The target is a bacterial antidote protein of the HigA family, the antitoxin half of a toxin-antitoxin addiction module.

Its sequence is: MPTRAKRTAPSRRQPTHPGAILRQDVLPALALSVTHAARDLRVTRQTLHRLLSESTSVTPDMAVRLGKFCGNGPELWMRMQAAYDLWKAERALQDQVRAIPNRARRRPRLLPGGLRGDKPTRRGVRAEAP

The starting design, a helical minibinder of 85 residues, is: GKEEAIEIIKKILSELAKEFEKVKNNIGEFVKFLPALEEEFERIMEEAEEAGVSDEVVKELIEKVKDEKLREILERKLRNYIASQ

This is the structural model for those sequences.
């Protein structure tokens, strides 16, 4: 075993909500009011306020708007929201997930002598047996 | 030891400051930088925890960051880290 324990799992801390990034970092850096930013994003002030307060999620629609607005594309906004949502779901479902079996654990044999190969990106090695 | 961890943390902070200078005036690049900043902050706290360097010492090192905006971001991350303990 390495001296450092395996740190394969991400941090257990709550990821930053993308609304917090907008509130704390983006709008101040642009010196923009919520009213002006909402106008630029073509959303209502109420919609933007809910995002800034972290009471609503970045949707794909909003990610596209933010990606153009900031010039960084939509993908990071979606990744931040997904990380936040996954963290919350993992905490909320911890006991329930413990009861779910891991069908891949204990070294599954993905290629037992040329079994099925038709999978999307990695399907050539995965079997779809019953 | 603690002294070695403190030097590592100082190097991480110095590297962050250099990278921040490249992006701080372009909001799109700044937002793209934030995941790397988070990873490096996690490295700082990991080094501190493993060596027994207190959160107060980490705070002191962060307070020495010259760029006010980067310092504010790191101080906020430290406050959130402490509150989550």
């Amino acid at each position: 075993m390495p001296t450092r324990a395996k740190r394969t799992a991400p941090s257990r801390r709550q990821p930053t909500h993308p609304g917090a990034i907008l509130r704390q970092d983006v709008l101040p850096a642009l010196a923009l009011s919520v009213t002006h930013a909402a106008r630029d994003l073509r959303v209502t002030r109420q919609t933007l306020h809910r995002l800034l307060s972290e009471s609503t999620s970045v949707t794909p629609d909003m990610a596209v708007r933010l990606g153009k607005f900031c010039g960084n594309g939509p993908e990071l906004w979606m990744r931040m929201q997904a990380a936040y949502d996954l963290w919350k779901a993992e905490r909320a479902l911890q006991d329930q997930v413990r009861a779910i079996p891991n069908r891949a654990r204990r070294r599954p044999r993905l290629l037992p002598g040329g079994l099925r190969g038709d999978k999307p990106t990695r399907r050539g090695v995965r079997a779809e047996a019953p | 030891g603690k002294e070695e961890a403190i030097e590592i943390i100082k190097k991480i902070l110095s590297e962050l400051a250099k990278e921040f200078e490249k992006v701080k005036n372009n909001i799109g690049e700044f937002v793209k930088f934030l995941p790397a900043l988070e990873e490096e902050f996690e490295r700082i706290m990991e080094e501190a925890e493993e060596a027994g360097v207190s959160d107060e010492v980490v705070k002191e090192l962060i307070e020495k960051v010259k760029d006010e905006k980067l310092r504010e971001i790191l101080e906020r991350k430290l406050r959130n880290y402490i509150a989550s303990q």

The site on the target takes in helical residues I21, Q24, D25, V26, A29, C70, L76, W77 and M80, along with loop residues S11 to T16 and N72. The binder faces it with helices 2 and 4. All structures and effects on binding here are computed rather than measured. Each mutant is built on, and compared with, the best design so far, which I call the template.

We begin with E to N at position 38, in binder helix 2, where the glutamate just grazes target R13. After this mutation, the predicted affinity is lower, and the template stands. The mutant cannot be placed reliably on the target. A shorter, neutral side chain may give up a useful attraction to the arginine.

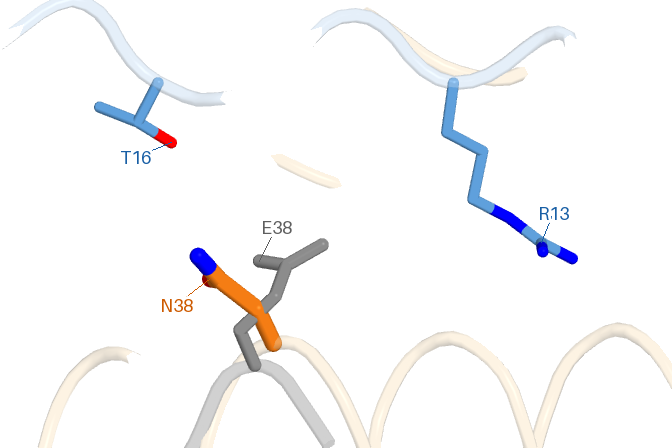
E to N at binder position 38, with the old side chain gray, the new one orange, and target R13 and T16 blue. Here and below, any dashes link polar atoms that lie close in one sampled model; the text goes by what most predictions agree on, which may be fewer bonds.

Further along helix 2 comes E to K at position 50, where the glutamate has no lasting contact with the target. The modelled grip neither tightens nor loosens, so E50 stays. The lysine finds no partner either, which probably explains why reversing the charge matters so little.

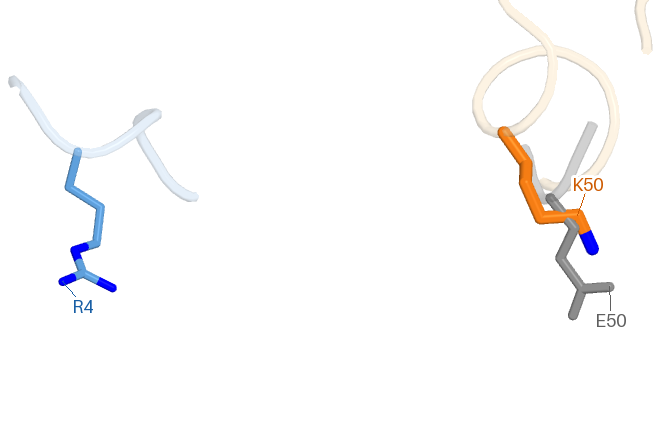
E to K at binder position 50, with target R4.

The next mutant has E to Y at position 46, replacing a helix 2 glutamate that brushes target R7. The takeaway is that predicted binding holds steady. The tyrosine lies against target T8 and A9, but these added contacts bring no evident benefit, and it is not kept.

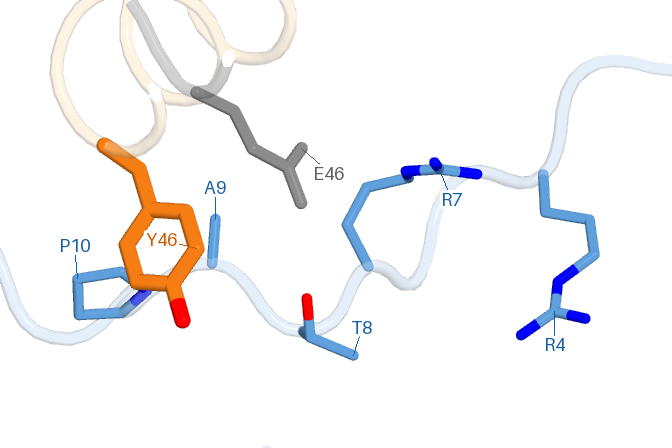
E to Y at binder position 46, with target R4, R7, T8, A9 and P10.

In helix 4, N to E at position 80 changes a residue with no regular partner on the target. When it is introduced, the complex is predicted to be tighter, and this becomes the template. E80 makes no persistent contact itself, but the pose shifts: the binder's G28 backbone hydrogen bonds to target N72, its K32 meets target L76, and its K77 hydrogen bonds to target T16. Longer-range attraction to the target's arginine-rich loop might be responsible.

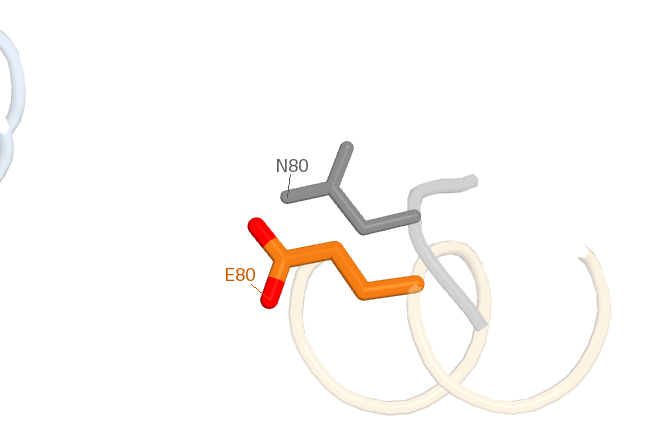
N to E at binder position 80, with no target residue near enough to draw.

Nearby, R to S at position 76 replaces an arginine that rests on target Q24, hydrogen bonds to it, and forms a salt bridge with target D25. Computed affinity is greatly reduced, and R76 stays. No dependable pose emerges, presumably because serine has neither the reach nor the charge for those interactions.

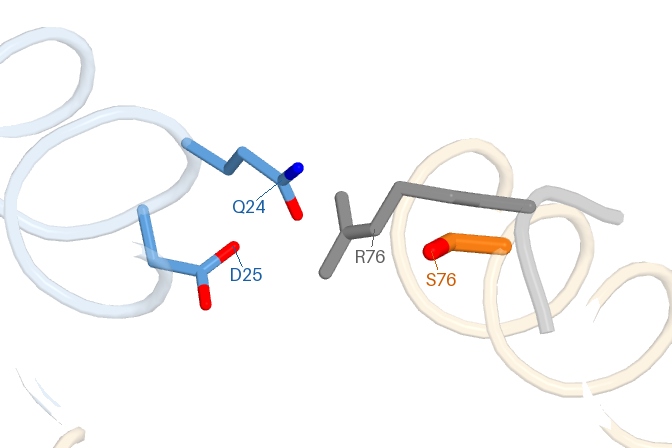
R to S at binder position 76, with target Q24 and D25.

Over in helix 1, K to E at position 18 reverses a charge that does not engage the target. Afterward, the expected affinity is about the same. E18 is also unengaged, and although the pose adjusts to let binder E38 hydrogen bond to the backbone of target T16, the template is unchanged.

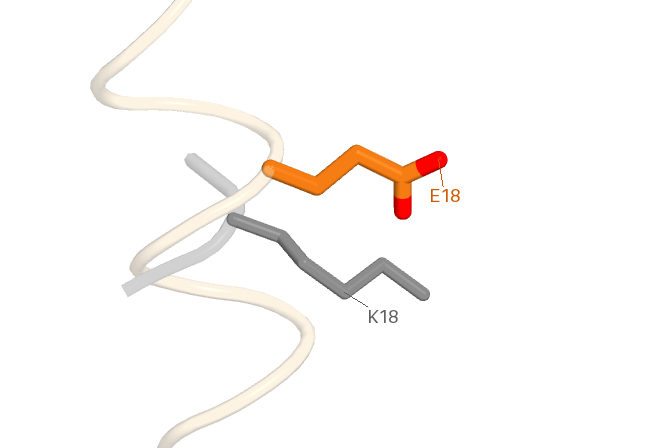
K to E at binder position 18, with no target residue close enough to show.

Now three mutations come together: F to N at position 30, L to A at position 34 and K to Y at position 69. In helix 2, F30 leans on target D25 and L34 on target I21 and D25, while K69 in helix 4 skims target A29. The predicted grip loosens sharply, with no trustworthy pose, and the set is dropped. I suspect the loss of hydrophobic bulk on helix 2, though the effects cannot be separated.

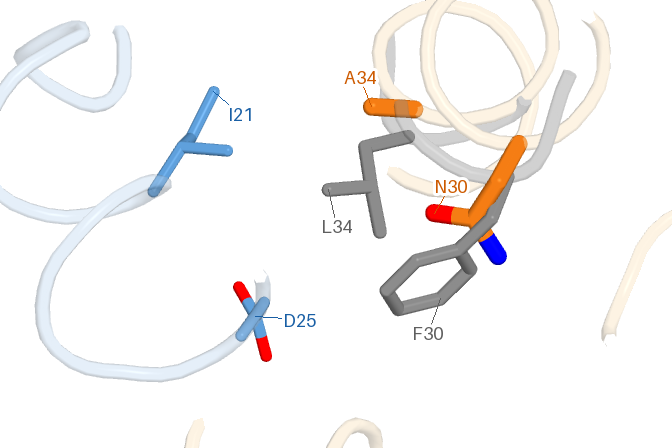
L to A at binder position 34 and F to N at position 30, overlaid on the template's pose, with target I21 and D25.

Another mutant combines F to L at position 30, K to E at position 32 and E to K at position 68. Binder F30 contacts target D25, K32 lies against target N72 and L76, and E68 in helix 4 has no stable contact. Here predicted binding improves, and all three enter the template. E32 keeps the lysine's packing and adds a hydrogen bond to N72, while L30 and K68 hold nothing steadily. The pose moves, losing the bonds from binder G28 to target N72 and binder K77 to target T16. E32 is a plausible contributor, but the gain belongs to the set.

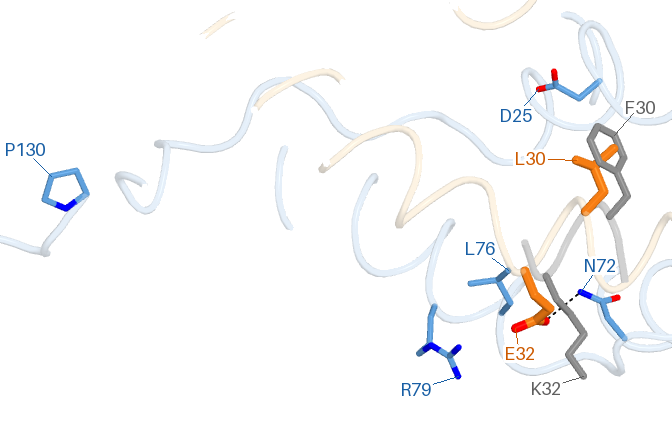
K to E at binder position 32 and F to L at position 30, with target residues including D25, N72, L76 and R79.

Next are E to K at position 39, E to S at position 42 and E to L at position 47, all helix 2 glutamates without a steady partner in this template. With these in place, the modelled complex is about as tight as before, and none is adopted. The replacements also stay clear of the target, suggesting tolerant positions.

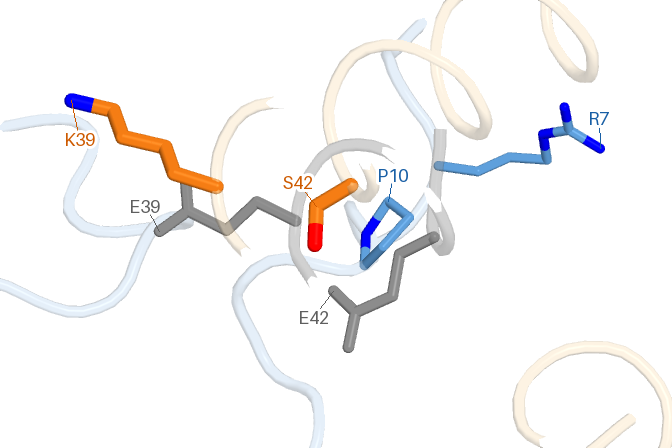
E to S at binder position 42 and E to K at position 39, with target R7 and P10.

Near the start of helix 2, I to Q at position 27 replaces a side chain nestled against target V26, L30 and C70. Predicted affinity is reduced, so I27 remains. The glutamine still touches L30 and hydrogen bonds to the target backbone at A29 and L30, but the binder shifts. Despite some new packing elsewhere, its G28 loses the backbone bond to target C70, and its V31 leaves target I21 and W77. The new polar bonds seem a poor trade for that arrangement.

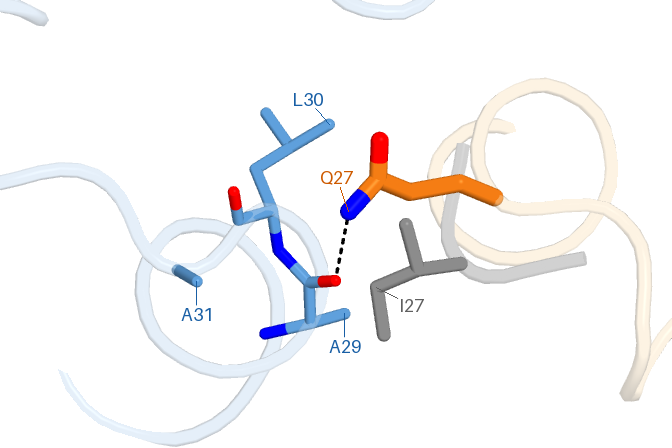
I to Q at binder position 27, with the old binder overlaid on the new pose beside target A29, L30 and A31.

One turn along, V to Y at position 31 changes the valine that sits on target I21 and W77. After this mutation, the computed affinity is far lower, and the valine stays. There is no reliable pose to inspect, but a large ring with a polar hydroxyl probably cannot fit this hydrophobic recess.

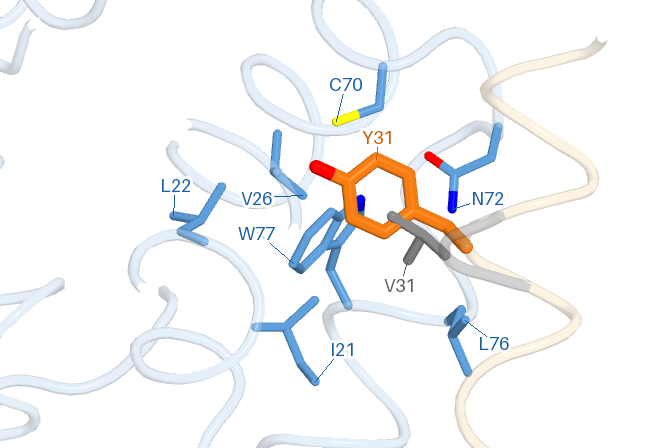
V to Y at binder position 31, overlaid on the template's pose, with target residues including I21, V26, L76 and W77.

Then comes I to W at position 27, again replacing the isoleucine against target V26, L30 and C70. The grip is predicted to loosen greatly, and the mutant, which has no well-defined placement, is set aside. Taken with the glutamine result, this suggests that the position needs the proper size as well as hydrophobicity.

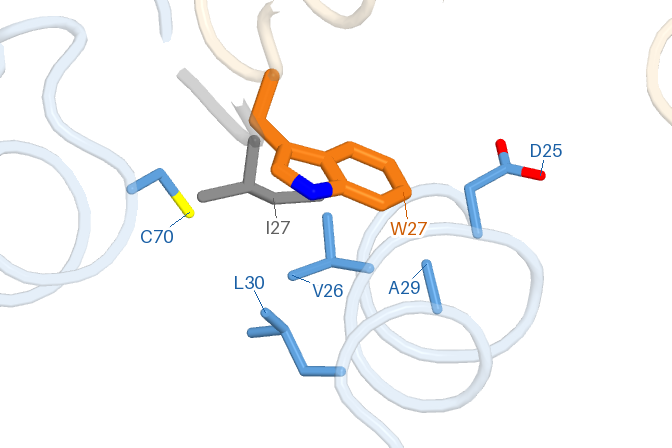
I to W at binder position 27, with target D25, V26, A29, L30 and C70.

The following mutant joins V to R at position 31, E to K at position 39 and E to Q at position 46. Of the old residues, only the valine holds the target, at I21 and W77. The upshot is that modelled binding deteriorates badly, no credible pose remains, and the template stands. Burying a long, charged arginine is the likeliest problem, since changes at 39 and 46 were tolerated earlier, although it is not tested alone.

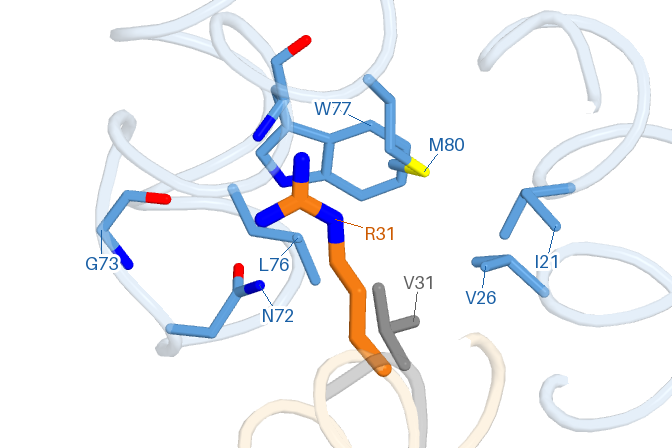
V to R at binder position 31, overlaid on the template's pose, with target residues including I21, L76, W77 and M80.

With G to F at position 28, we change the helix 2 glycine whose backbone hydrogen bonds to that of target C70. When phenylalanine is introduced, the predicted complex is much weaker, and G28 is retained. The pose becomes uncertain. Glycine probably lets the two main chains approach more closely than a bulky ring allows.

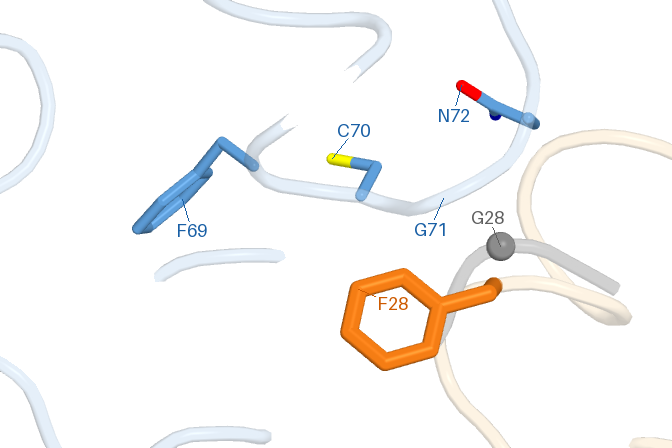
G to F at binder position 28, with target F69, C70, G71 and N72.

V to I at position 31 adds a single carbon to the side chain touching target I21 and W77. Expected affinity is reduced, so the template keeps valine. Isoleucine still meets target W77 but trades I21 for V26 and C70. Together with the tyrosine and arginine mutants, this points to a space closely matched to valine.

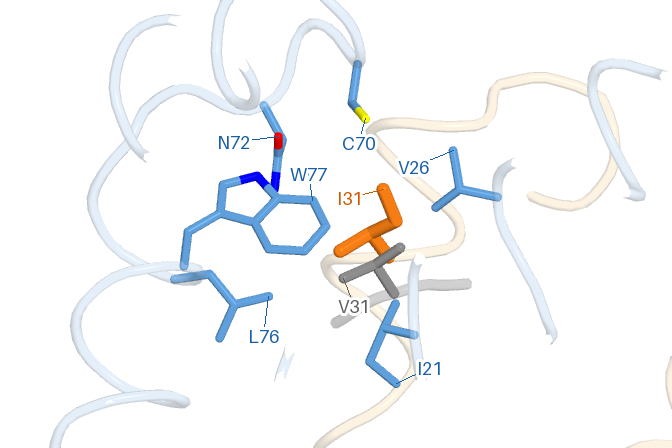
V to I at binder position 31, with target I21, V26, C70, N72, L76 and W77.

Also in helix 2, we have E to K at position 32, E to M at position 42 and R to Q at position 43. Binder E32 hydrogen bonds to target N72 and rests against it and L76, while the other two lack steady contacts. After these mutations, predicted affinity is far lower, and none is kept. K32 preserves the packing but loses the hydrogen bond. Yet binder M42 and Q43 reach target R13 and R4, respectively, and binder G28 and E80 gain hydrogen bonds to target N72 and Q24. The contacts alone do not explain so large a drop; losing negative charge near a basic target may contribute.

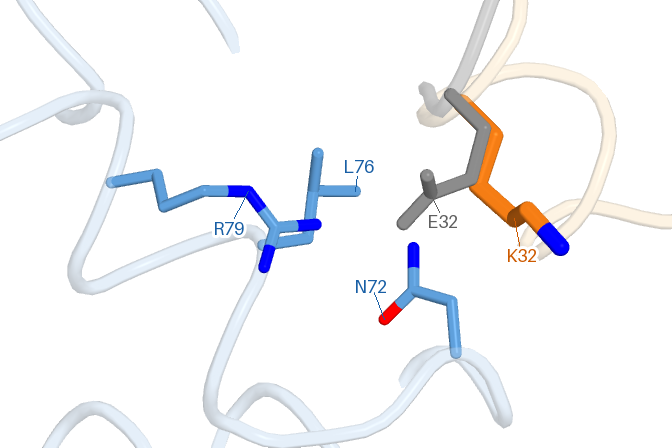
E to K at binder position 32, with target N72, L76 and R79.

In helix 4, K to N at position 77 replaces a lysine that currently has no firm contact. The modelled grip tightens, and this mutant becomes the template. N77 lies against target R13 and hydrogen bonds to it. As the pose shifts, binder G28 regains its bond to target N72, binder P35 meets target M80, and binder E38 settles against R13, while binder E32 lets go of N72. Swapping a positive charge for a neutral amide plausibly makes the arginine easier to accommodate.

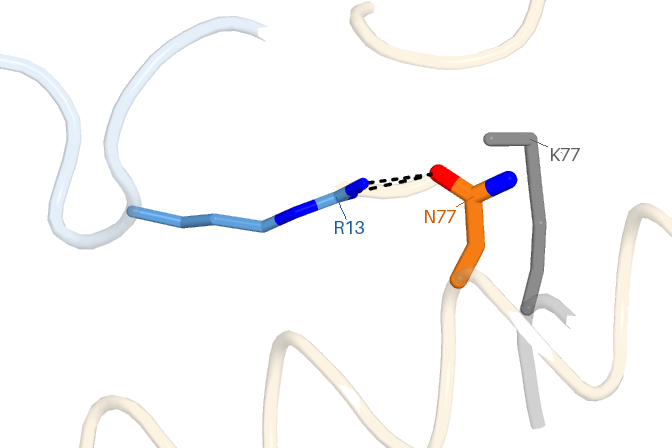
K to N at binder position 77, with target R13.

I to V at position 73 trims a helix 4 side chain that only brushes target D25. The takeaway is that computed binding holds steady, and I73 stays. Valine makes the same glancing contact. Binder E38 loses its packing against target P15 and T16, and binder E49 its salt bridge to target R12, apparently at little cost.

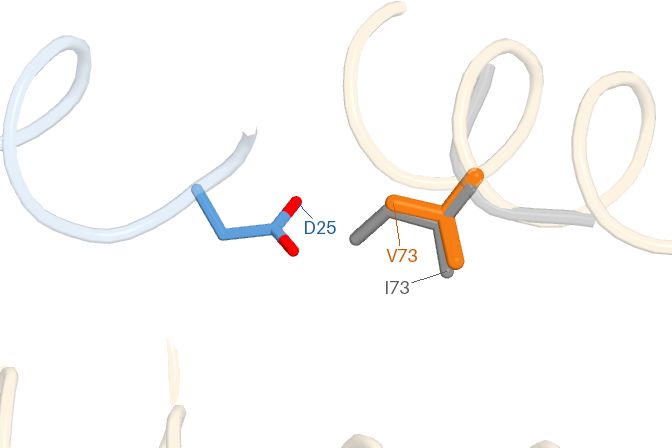
I to V at binder position 73, with target D25.

The best design is therefore the template with N77. It carries F to L at position 30, K to E at position 32, E to K at position 68, K to N at position 77 and N to E at position 80. Its interface is confidently modelled, and it is predicted to bind far better than the start.

Its sequence is: GKEEAIEIIKKILSELAKEFEKVKNNIGELVEFLPALEEEFERIMEEAEEAGVSDEVVKELIEKVKDKKLREILERNLREYIASQ

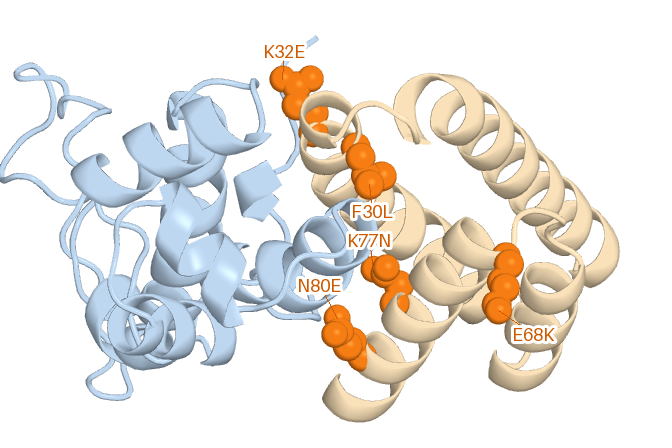
The whole final complex, with the target pale blue, the binder pale orange, and side chains that differ from the start as orange spheres.

For this target, the predictions favor a close, compact fit at the start of binder helix 2: isoleucine at 27 against target V26 and C70, glycine at 28 for backbone bonds to target C70 and N72, and valine at 31 against target I21, L76 and W77. Binder E32, L34 and P35 extend that surface over target L76, D25 and M80, though none was changed on its own.

On the polar side, they favor arginine at binder position 76 for target Q24 and D25, and acidic or neutral polar partners around target R13. Binder E38 and E80 both form salt bridges with that arginine in the final model, and N77 hydrogen bonds to it. They disfavor extra bulk at binder positions 27, 28 and 31, a polar residue at 27, loss of the charged side chains at 38 and 76, and lysine at 77. Peripheral positions such as 18, 46 and 50 appear forgiving, and added contacts alone do not ensure better predicted binding.